# Refining a nanobody against a histidine kinase-like protein

The target is a histidine kinase-like protein from Actinomycetes, or possibly one domain of it. The binding site spans several beta strands, where charged and nonpolar residues lie side by side, and the loops next to them.

Target sequence: MPVVRFGFSPAPVHVRTARLVASSVAQQAPLPGELLSEVRQATGEACSRAVVRHRRFGISDLVRMQLTIGAHFVAEVADFAPVTSTQLRDVSPDPADLTTQTADDDTLTEEVALTLLAGLVTDLQVIEAPDGIGSIVRMSWPL

Starting nanobody (VHH) sequence: DVQLQASGGGSVQAGGSLRLSCVASQNLFEFFSVGWYRQVPGSQRERVALIKGGKITYAGSVEGRFTISRDNAKNSIYLQMNNLKPEDSAVYYCRASDFSTYWGQGTQVTVSS

In silico complex, binder last:
């Protein structure tokens, strides 16, 4: 069962490269052109979300990706950012920290990415690590 | 198919030391995280020590006494346990993760007063 694994530094410029790698691997699978377009777009959104999460929390570790060709084409994107909750607003009452718009913009970007993914990919899972650090976005397309 | 083989458990008196070893069937750098967990009967497994993204974290109850390390050449993860206390008695499990989670078989550590 073919498996491709790679990592990239959490910078927006690398999302394009990660998407191209995913497209190239997906072309090795018997995917219709419509589903290949979905793979490209969904991969880009998932990778963008992971980059935003790493940058939001100052994480320099690589974003990791795995692509599997089997009974399904499976694309998985792992980030190592803390799992956030509705209690995030209570974590830092420091006014200087609260004045940064980056945290609010990053949260909105993450939510938009998940909403787009839910509309693009029928078989979507967001798997949060039990220890509260890291999550995996798993996307699957039947072959 | 990822295999993890843990060893090094045993019985020791309080204040003593043990070194646990875990050998992985693949290169350690391929995992997102590697670490040690422990379980007392009737409780959930708790994290003892974790290497994730090149960063090491410890449970507060073992910090300063336990040291996690790895040897990539031997595909091995170690837990050096010093100044052991009776409350450290548990079954210890090595754990590794990539896009999946893998558990070793447990190794019993028993610390007597």

Every structure and binding outcome here is a computer prediction, not a measurement. Residues are numbered sequentially along each chain, without an antibody numbering scheme.

The target's strands contribute Arg5, Phe6, Arg64, Met65, Gln66, Glu76, Ala78, Ile136 and Arg138. Its loops add Ser60, Asp61, Phe80, Ala129, Pro130, Asp131 and Ile133.

The starting nanobody uses all three of its binding loops, or CDRs. Phe32 in CDR1 rests against target Arg64, Ala78 and Phe80, and Phe99 in CDR3 lies across the strands. Lys52 in CDR2 and Arg47 in the framework form salt bridges with target Asp131. Each trial mutates the best design so far and is compared with it.

## Trial 1: phenylalanine 99 to leucine

Applied to the starting design, phenylalanine 99 to leucine is predicted to disfavor binding. The original ring contacts target Arg64, Met65, Gln66, Glu76, Val77, Ala78 and Ile136, while its backbone hydrogen-bonds to target Arg138. The variant cannot be placed reliably, so its contacts are unknown, but a shorter, branched leucine may cover this broad patch poorly. The starting design stays.

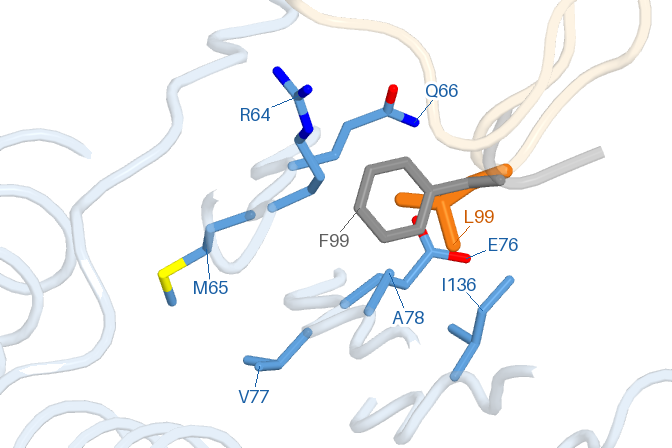
Phenylalanine 99 (gray) to leucine (orange), with target residues including Arg64, Gln66 and Ile136 in blue. Throughout, dashed lines are the polar contacts of just the one model drawn; some don't hold up in repeat predictions, and the text doesn't count them.

## Trial 2: glutamine 26 to lysine and phenylalanine 99 to leucine

Glutamine 26 to lysine with phenylalanine 99 to leucine is expected to weaken binding. Gln26 in CDR1 has no lasting contact with the target, and the variant's placement is uncertain. A positive charge there does not make up for replacing the CDR3 ring, and neither mutation is kept.

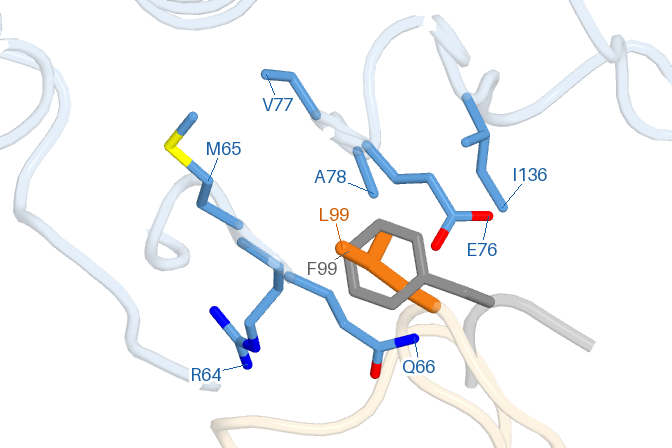
Phenylalanine 99 to leucine beside target Met65, Glu76 and Ala78.

## Trial 3: leucine 50 to methionine and phenylalanine 99 to leucine

In the model, leucine 50 to methionine with phenylalanine 99 to leucine seems to hurt binding. Leu50 in CDR2 only grazes target Asp131, and methionine offers that acid no complementary charge. Again no dependable arrangement emerges, which suggests the shared Leu99 is the problem. Both mutations are dropped.

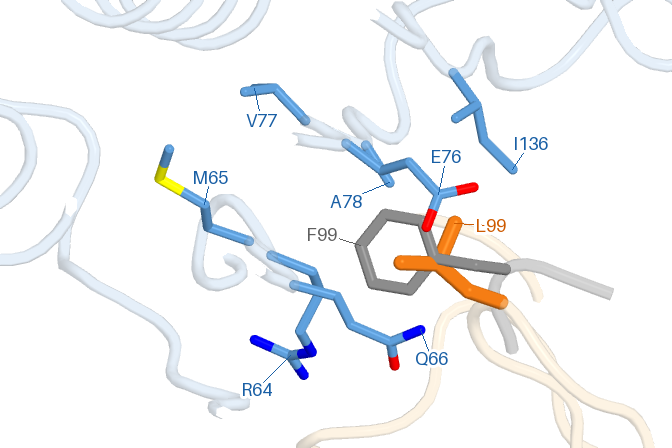
Phenylalanine 99 to leucine among target Arg64, Val77 and Ile136.

## Trial 4: phenylalanine 29 to leucine and phenylalanine 99 to methionine

Between the starting design and the variant with phenylalanine 29 to leucine and phenylalanine 99 to methionine, the better predicted binder is the variant, by far. In CDR1, Phe29 brushes target Arg64, whereas Leu29 has no steady partner. Met99 keeps most of the ring's contacts, though not those with target Val77 and Arg138.

The whole nanobody also shifts. Its Phe32 leaves target Arg64, Ala78 and Phe80, and its Phe31 settles against target Arg5, Phe6 and Arg64. A flexible, unbranched methionine may permit this new seating, but this trial cannot divide the credit. Both mutations are carried forward.

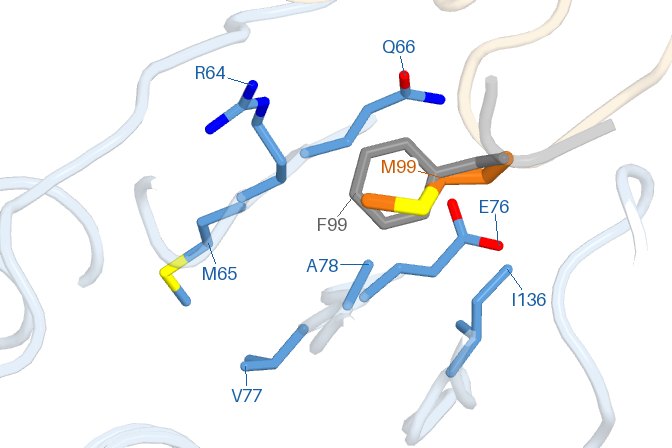
Phenylalanine 99 to methionine with target Arg64, Gln66, Glu76 and Ile136.

## Trial 5: phenylalanine 31 to tyrosine and phenylalanine 32 to isoleucine

Applied to the best design so far, phenylalanine 31 to tyrosine with phenylalanine 32 to isoleucine strongly disfavors predicted binding. Binder Phe31 nestles against target Arg5, Phe6, Arg64 and Met65, and binder Phe32 leans on that same Arg5. The variant has no reliable placement. The added hydroxyl may fit poorly, or isoleucine may lack the flat face that suits arginine. Both phenylalanines stay.

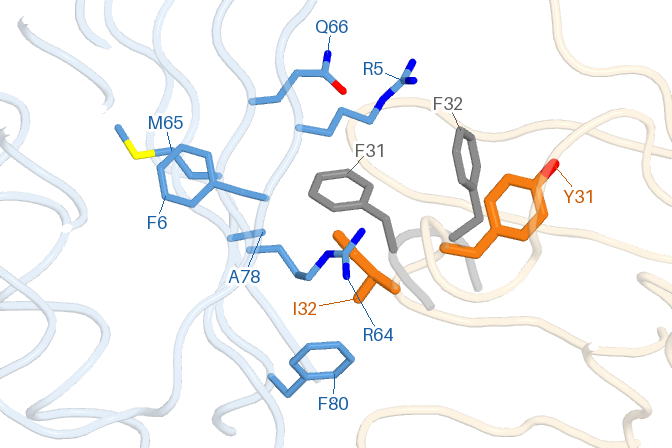
Phenylalanine 31 to tyrosine and phenylalanine 32 to isoleucine near target Arg5, Phe6 and Arg64.

## Trial 6: glycine 53 to arginine and tyrosine 102 to glutamine

Glycine 53 to arginine with tyrosine 102 to glutamine is expected to weaken binding greatly. Gly53 in CDR2 lightly touches target Asp61, Arg64 and Phe80, and Tyr102 in CDR3 skims target Arg5. The new contacts are uncertain, but a long, positive side chain at position 53 could crowd the site or repel target Arg64. The pair is discarded.

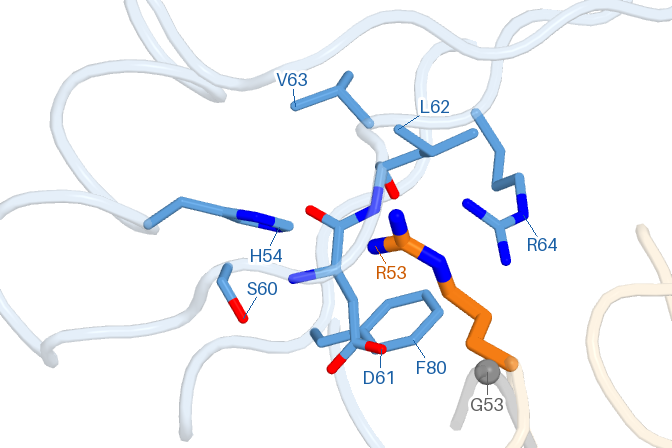
Glycine 53 to arginine, overlaid on the earlier design's pose, near target Asp61, Arg64 and Phe80.

## Trial 7: threonine 101 to serine

As modelled, threonine 101 to serine seems to help binding. This CDR3 mutation removes a methyl group and keeps the hydroxyl. Either residue only just reaches target Pro130, so the contacts do not explain the gain. Ser101 joins Leu29 and Met99 in the best design so far.

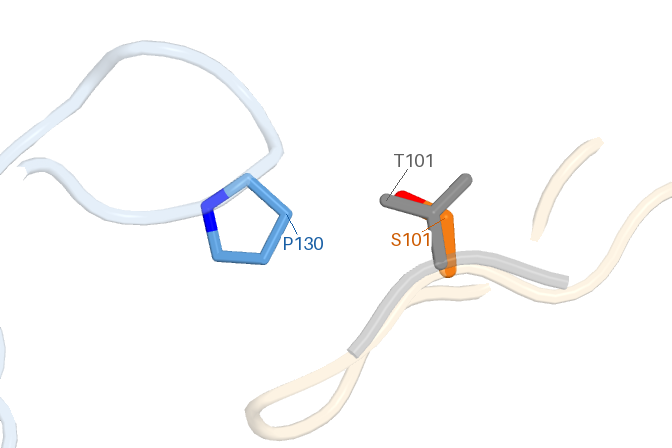
Threonine 101 to serine beside target Pro130.

## Trial 8: glutamate 30 to tyrosine and phenylalanine 31 to methionine

Set against the variant with glutamate 30 to tyrosine and phenylalanine 31 to methionine, the best design so far is much the better predicted binder. In CDR1, the Glu30 backbone hydrogen-bonds to target Arg64, which Tyr30 merely brushes. Met31 makes its own backbone bond to that arginine and contacts target Phe6 and Gly7, but loses the ring's contacts with target Arg5 and Met65. A slender chain may be a poor substitute for a ring here, though either mutation could be responsible. Neither is kept.

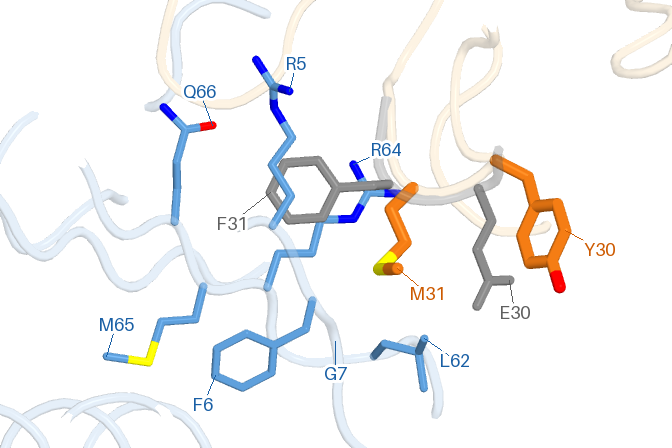
Glutamate 30 to tyrosine and phenylalanine 31 to methionine with target Arg5, Phe6, Gly7 and Arg64.

## Trial 9: glycine 53 to proline

Applied alone, glycine 53 to proline sharply disfavors computed binding. The glycine's light contacts with target Asp61, Arg64 and Phe80 fade, and proline gains nothing stable in return. Proline restricts the backbone and has no amide hydrogen, so it probably distorts CDR2 between two residues that bond to the target. Gly53 stays.

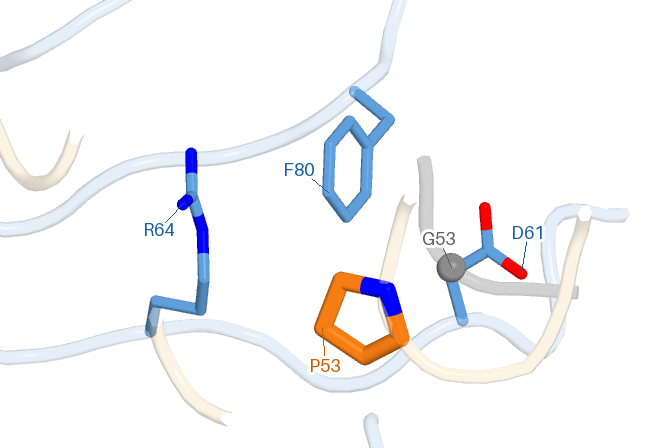
Glycine 53 to proline near target Asp61, Arg64 and Phe80.

## Trial 10: lysine 52 to arginine and glycine 54 to serine

Lysine 52 to arginine with glycine 54 to serine is expected to weaken binding. Arg52 still lies against target Phe80, Asp131 and Ile133, but loses lysine's salt bridge to Asp131 and its hydrogen bond to the Ile133 backbone. Nearby in CDR2, Ser54 keeps glycine's backbone bond to target Asp61 and adds a side-chain bond. The losses probably outweigh that gain: equal charge does not guarantee equal geometry. Both mutations are dropped.

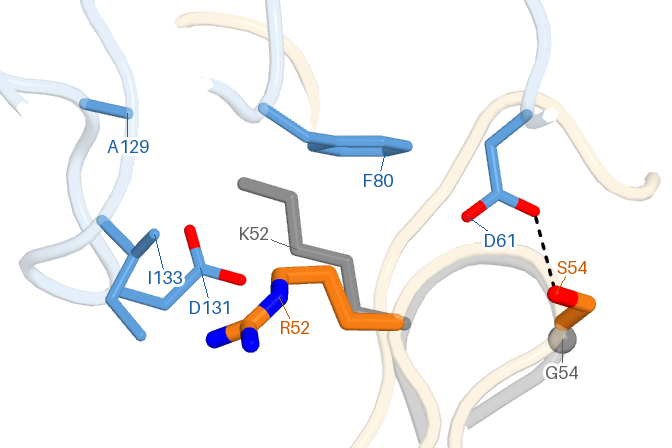
Lysine 52 to arginine and glycine 54 to serine with target Asp61, Phe80, Asp131 and Ile133.

## Trial 11: phenylalanine 31 to asparagine and phenylalanine 32 to lysine

In the prediction, phenylalanine 31 to asparagine with phenylalanine 32 to lysine seems to hurt binding badly. The rings that cover target Arg5, Phe6, Arg64 and Met65 give way to polar side chains, and no convincing arrangement results. Lost packing is a likely cause, and lysine may also repel the target's arginines. The rings are retained.

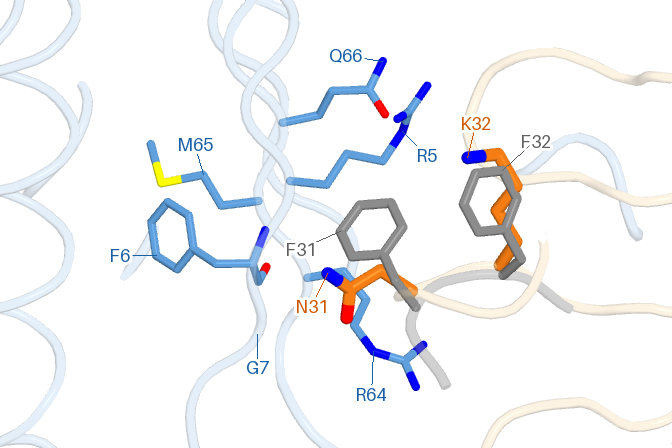
Phenylalanine 31 to asparagine and phenylalanine 32 to lysine, overlaid on the earlier design's pose, near target Arg5, Phe6 and Arg64.

## Trial 12: glutamate 30 to glycine

Of the best design so far and the glutamate 30 to glycine variant, the former is the better predicted binder. The backbone hydrogen bond to target Arg64 survives, so the contacts leave the loss unexplained. Glycine may loosen CDR1, or glutamate's charge may suit the nearby target arginines. Glu30 stays.

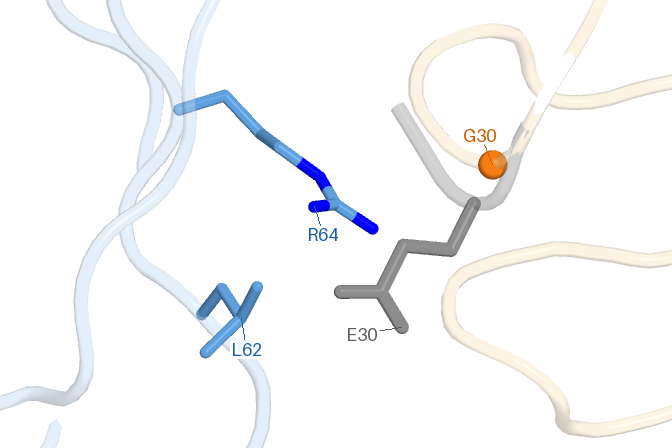
Glutamate 30 to glycine beside target Leu62 and Arg64.

## Trial 13: methionine 99 to phenylalanine

Applied to the best design so far, the reversal of methionine 99 to phenylalanine is predicted to disfavor binding. The ring reaches all of methionine's partners plus target Val77. However, binder Phe31 loses target Arg5 and Met65, and binder Phe32 also loses Arg5. This trial isolates position 99 and supports methionine, apparently because it lets CDR1 sit closer. Met99 stays.

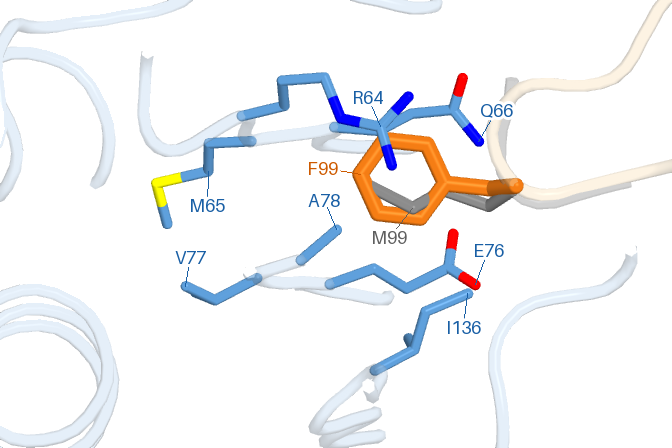
Methionine 99 to phenylalanine among target Arg64, Met65, Val77 and Ile136.

## Trial 14: valine 34 to isoleucine and methionine 99 to phenylalanine

Valine 34 to isoleucine with methionine 99 to phenylalanine is expected to weaken binding. Neither residue at CDR1 position 34 engages the target steadily. With Phe99 back, binder Phe31 loses target Phe6 and Met65, and binder Phe32 loses target Arg5. The bulkier ring again appears to unseat CDR1, and neither mutation is kept.

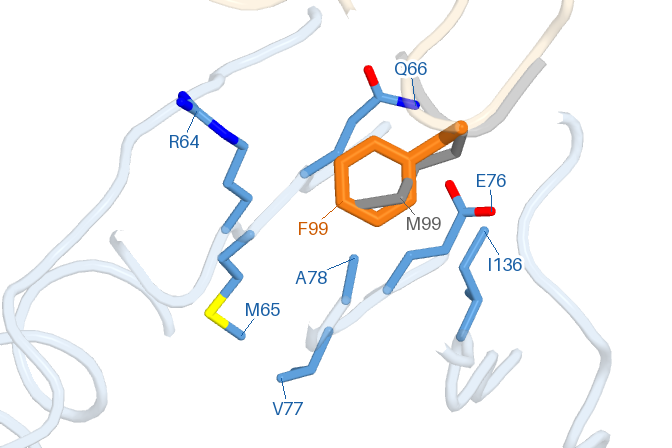
Methionine 99 to phenylalanine with target Gln66, Glu76 and Ala78.

## Trial 15: phenylalanine 31 to valine and glycine 54 to valine

As computed, phenylalanine 31 to valine with glycine 54 to valine seems to hurt binding. Binder Val31 still meets target Arg5 and Arg64 but falls short of Phe6 and Met65. Binder Val54 keeps the backbone bond to target Asp61 and adds packing there, making the smaller residue at 31 the likelier cause. The pair is set aside.

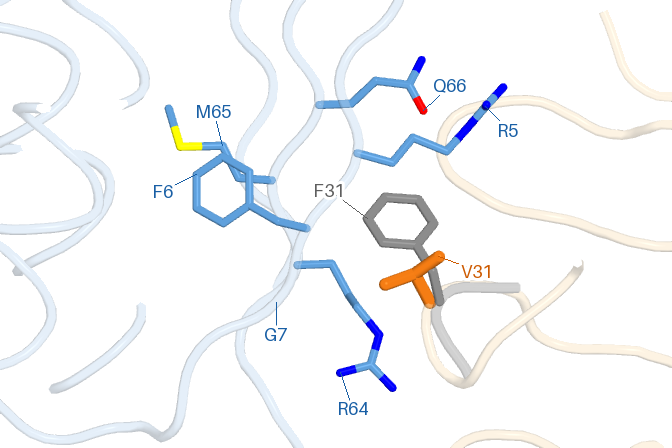
Phenylalanine 31 to valine near target Arg5, Phe6, Arg64 and Met65.

## Trial 16: serine 97 to asparagine and serine 100 to tyrosine

Compared with the variant carrying serine 97 to asparagine and serine 100 to tyrosine, the best design so far is predicted to bind far better. Both CDR3 serines skim target Pro130, and the variant cannot be positioned with confidence. There may be too little room beside that target loop for one or both larger side chains. Neither mutation goes forward.

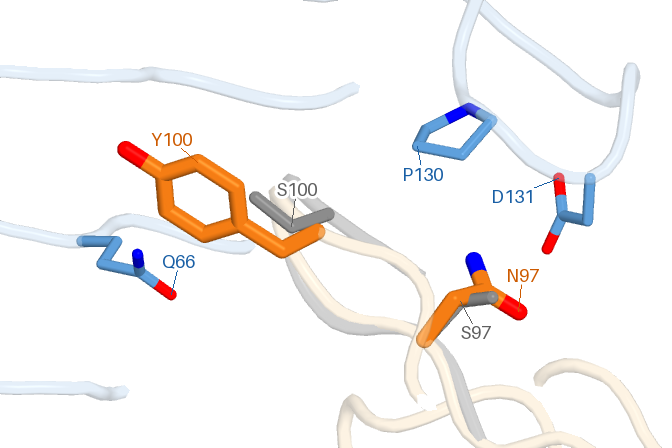
Serine 97 to asparagine and serine 100 to tyrosine, overlaid on the earlier design's pose, near target Gln66, Pro130 and Asp131.

## Trial 17: glycine 54 to asparagine and serine 100 to asparagine

Applied together, glycine 54 to asparagine and serine 100 to asparagine favor predicted binding. Binder Asn54 keeps the backbone bond to target Asp61, while its side chain rests on that residue and hydrogen-bonds to it, as an amide readily does with a carboxylate. Binder Asn100 only brushes target Gln66 and Pro130. The contacts point toward position 54, though neither mutation is tested alone. Both are kept.

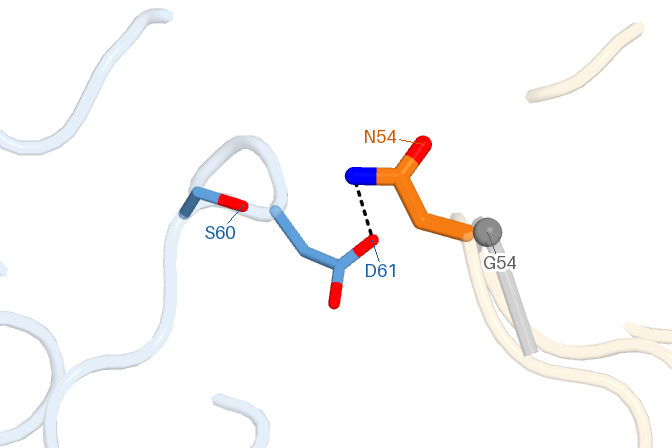
Glycine 54 to asparagine beside target Ser60 and Asp61.

## The resulting design

The best design overall comes from trial 17 and is predicted to bind far better than the start. It carries phenylalanine 29 to leucine, glycine 54 to asparagine, phenylalanine 99 to methionine, serine 100 to asparagine and threonine 101 to serine.

Final sequence: DVQLQASGGGSVQAGGSLRLSCVASQNLLEFFSVGWYRQVPGSQRERVALIKGNKITYAGSVEGRFTISRDNAKNSIYLQMNNLKPEDSAVYYCRASDMNSYWGQGTQVTVSS

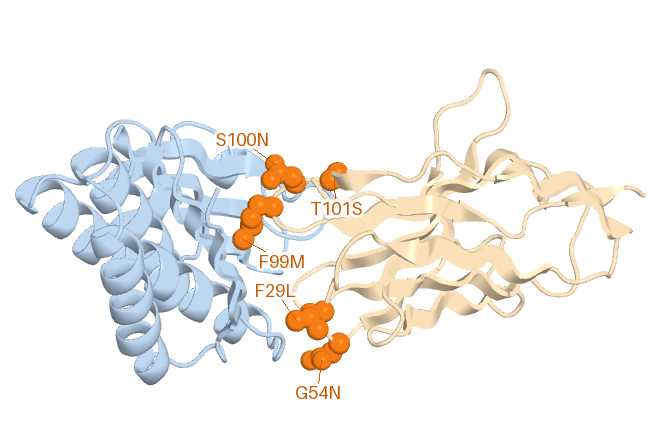
The final complex, with the target in pale blue, the nanobody in pale orange and side chains that differ from the start as orange spheres.

## What this target wants from a binder

On the strands, the predictions favor nonpolar side chains that can settle in together. Methionine at binder position 99 covers the patch around target Met65, Ala78 and Ile136. Phenylalanine at 31 lies against target Arg5, Phe6, Arg64 and Met65, with phenylalanine at 32 also resting on Arg5.

Around this core, they favor well-placed polar groups: lysine at binder position 52 for target Asp131 and the Ile133 backbone, and probably asparagine at 54 for target Asp61. In the final model, binder Ser33 and Arg47 also hydrogen-bond to target Asp131, binder Arg95 bonds to the target Pro130 backbone, and binder Asp98 forms a salt bridge with target Arg5. Binder Leu50 adds packing against target Ile133.

The predictions also favor glutamate at binder position 30, glycine at 53 and serine at 101. They disfavor leucine or phenylalanine at 99, proline at 53 and glycine at 30. On the less direct evidence of paired mutations, they argue against replacing the rings at 31 and 32, placing arginine at 52 or 53, or combining asparagine at 97 with tyrosine at 100.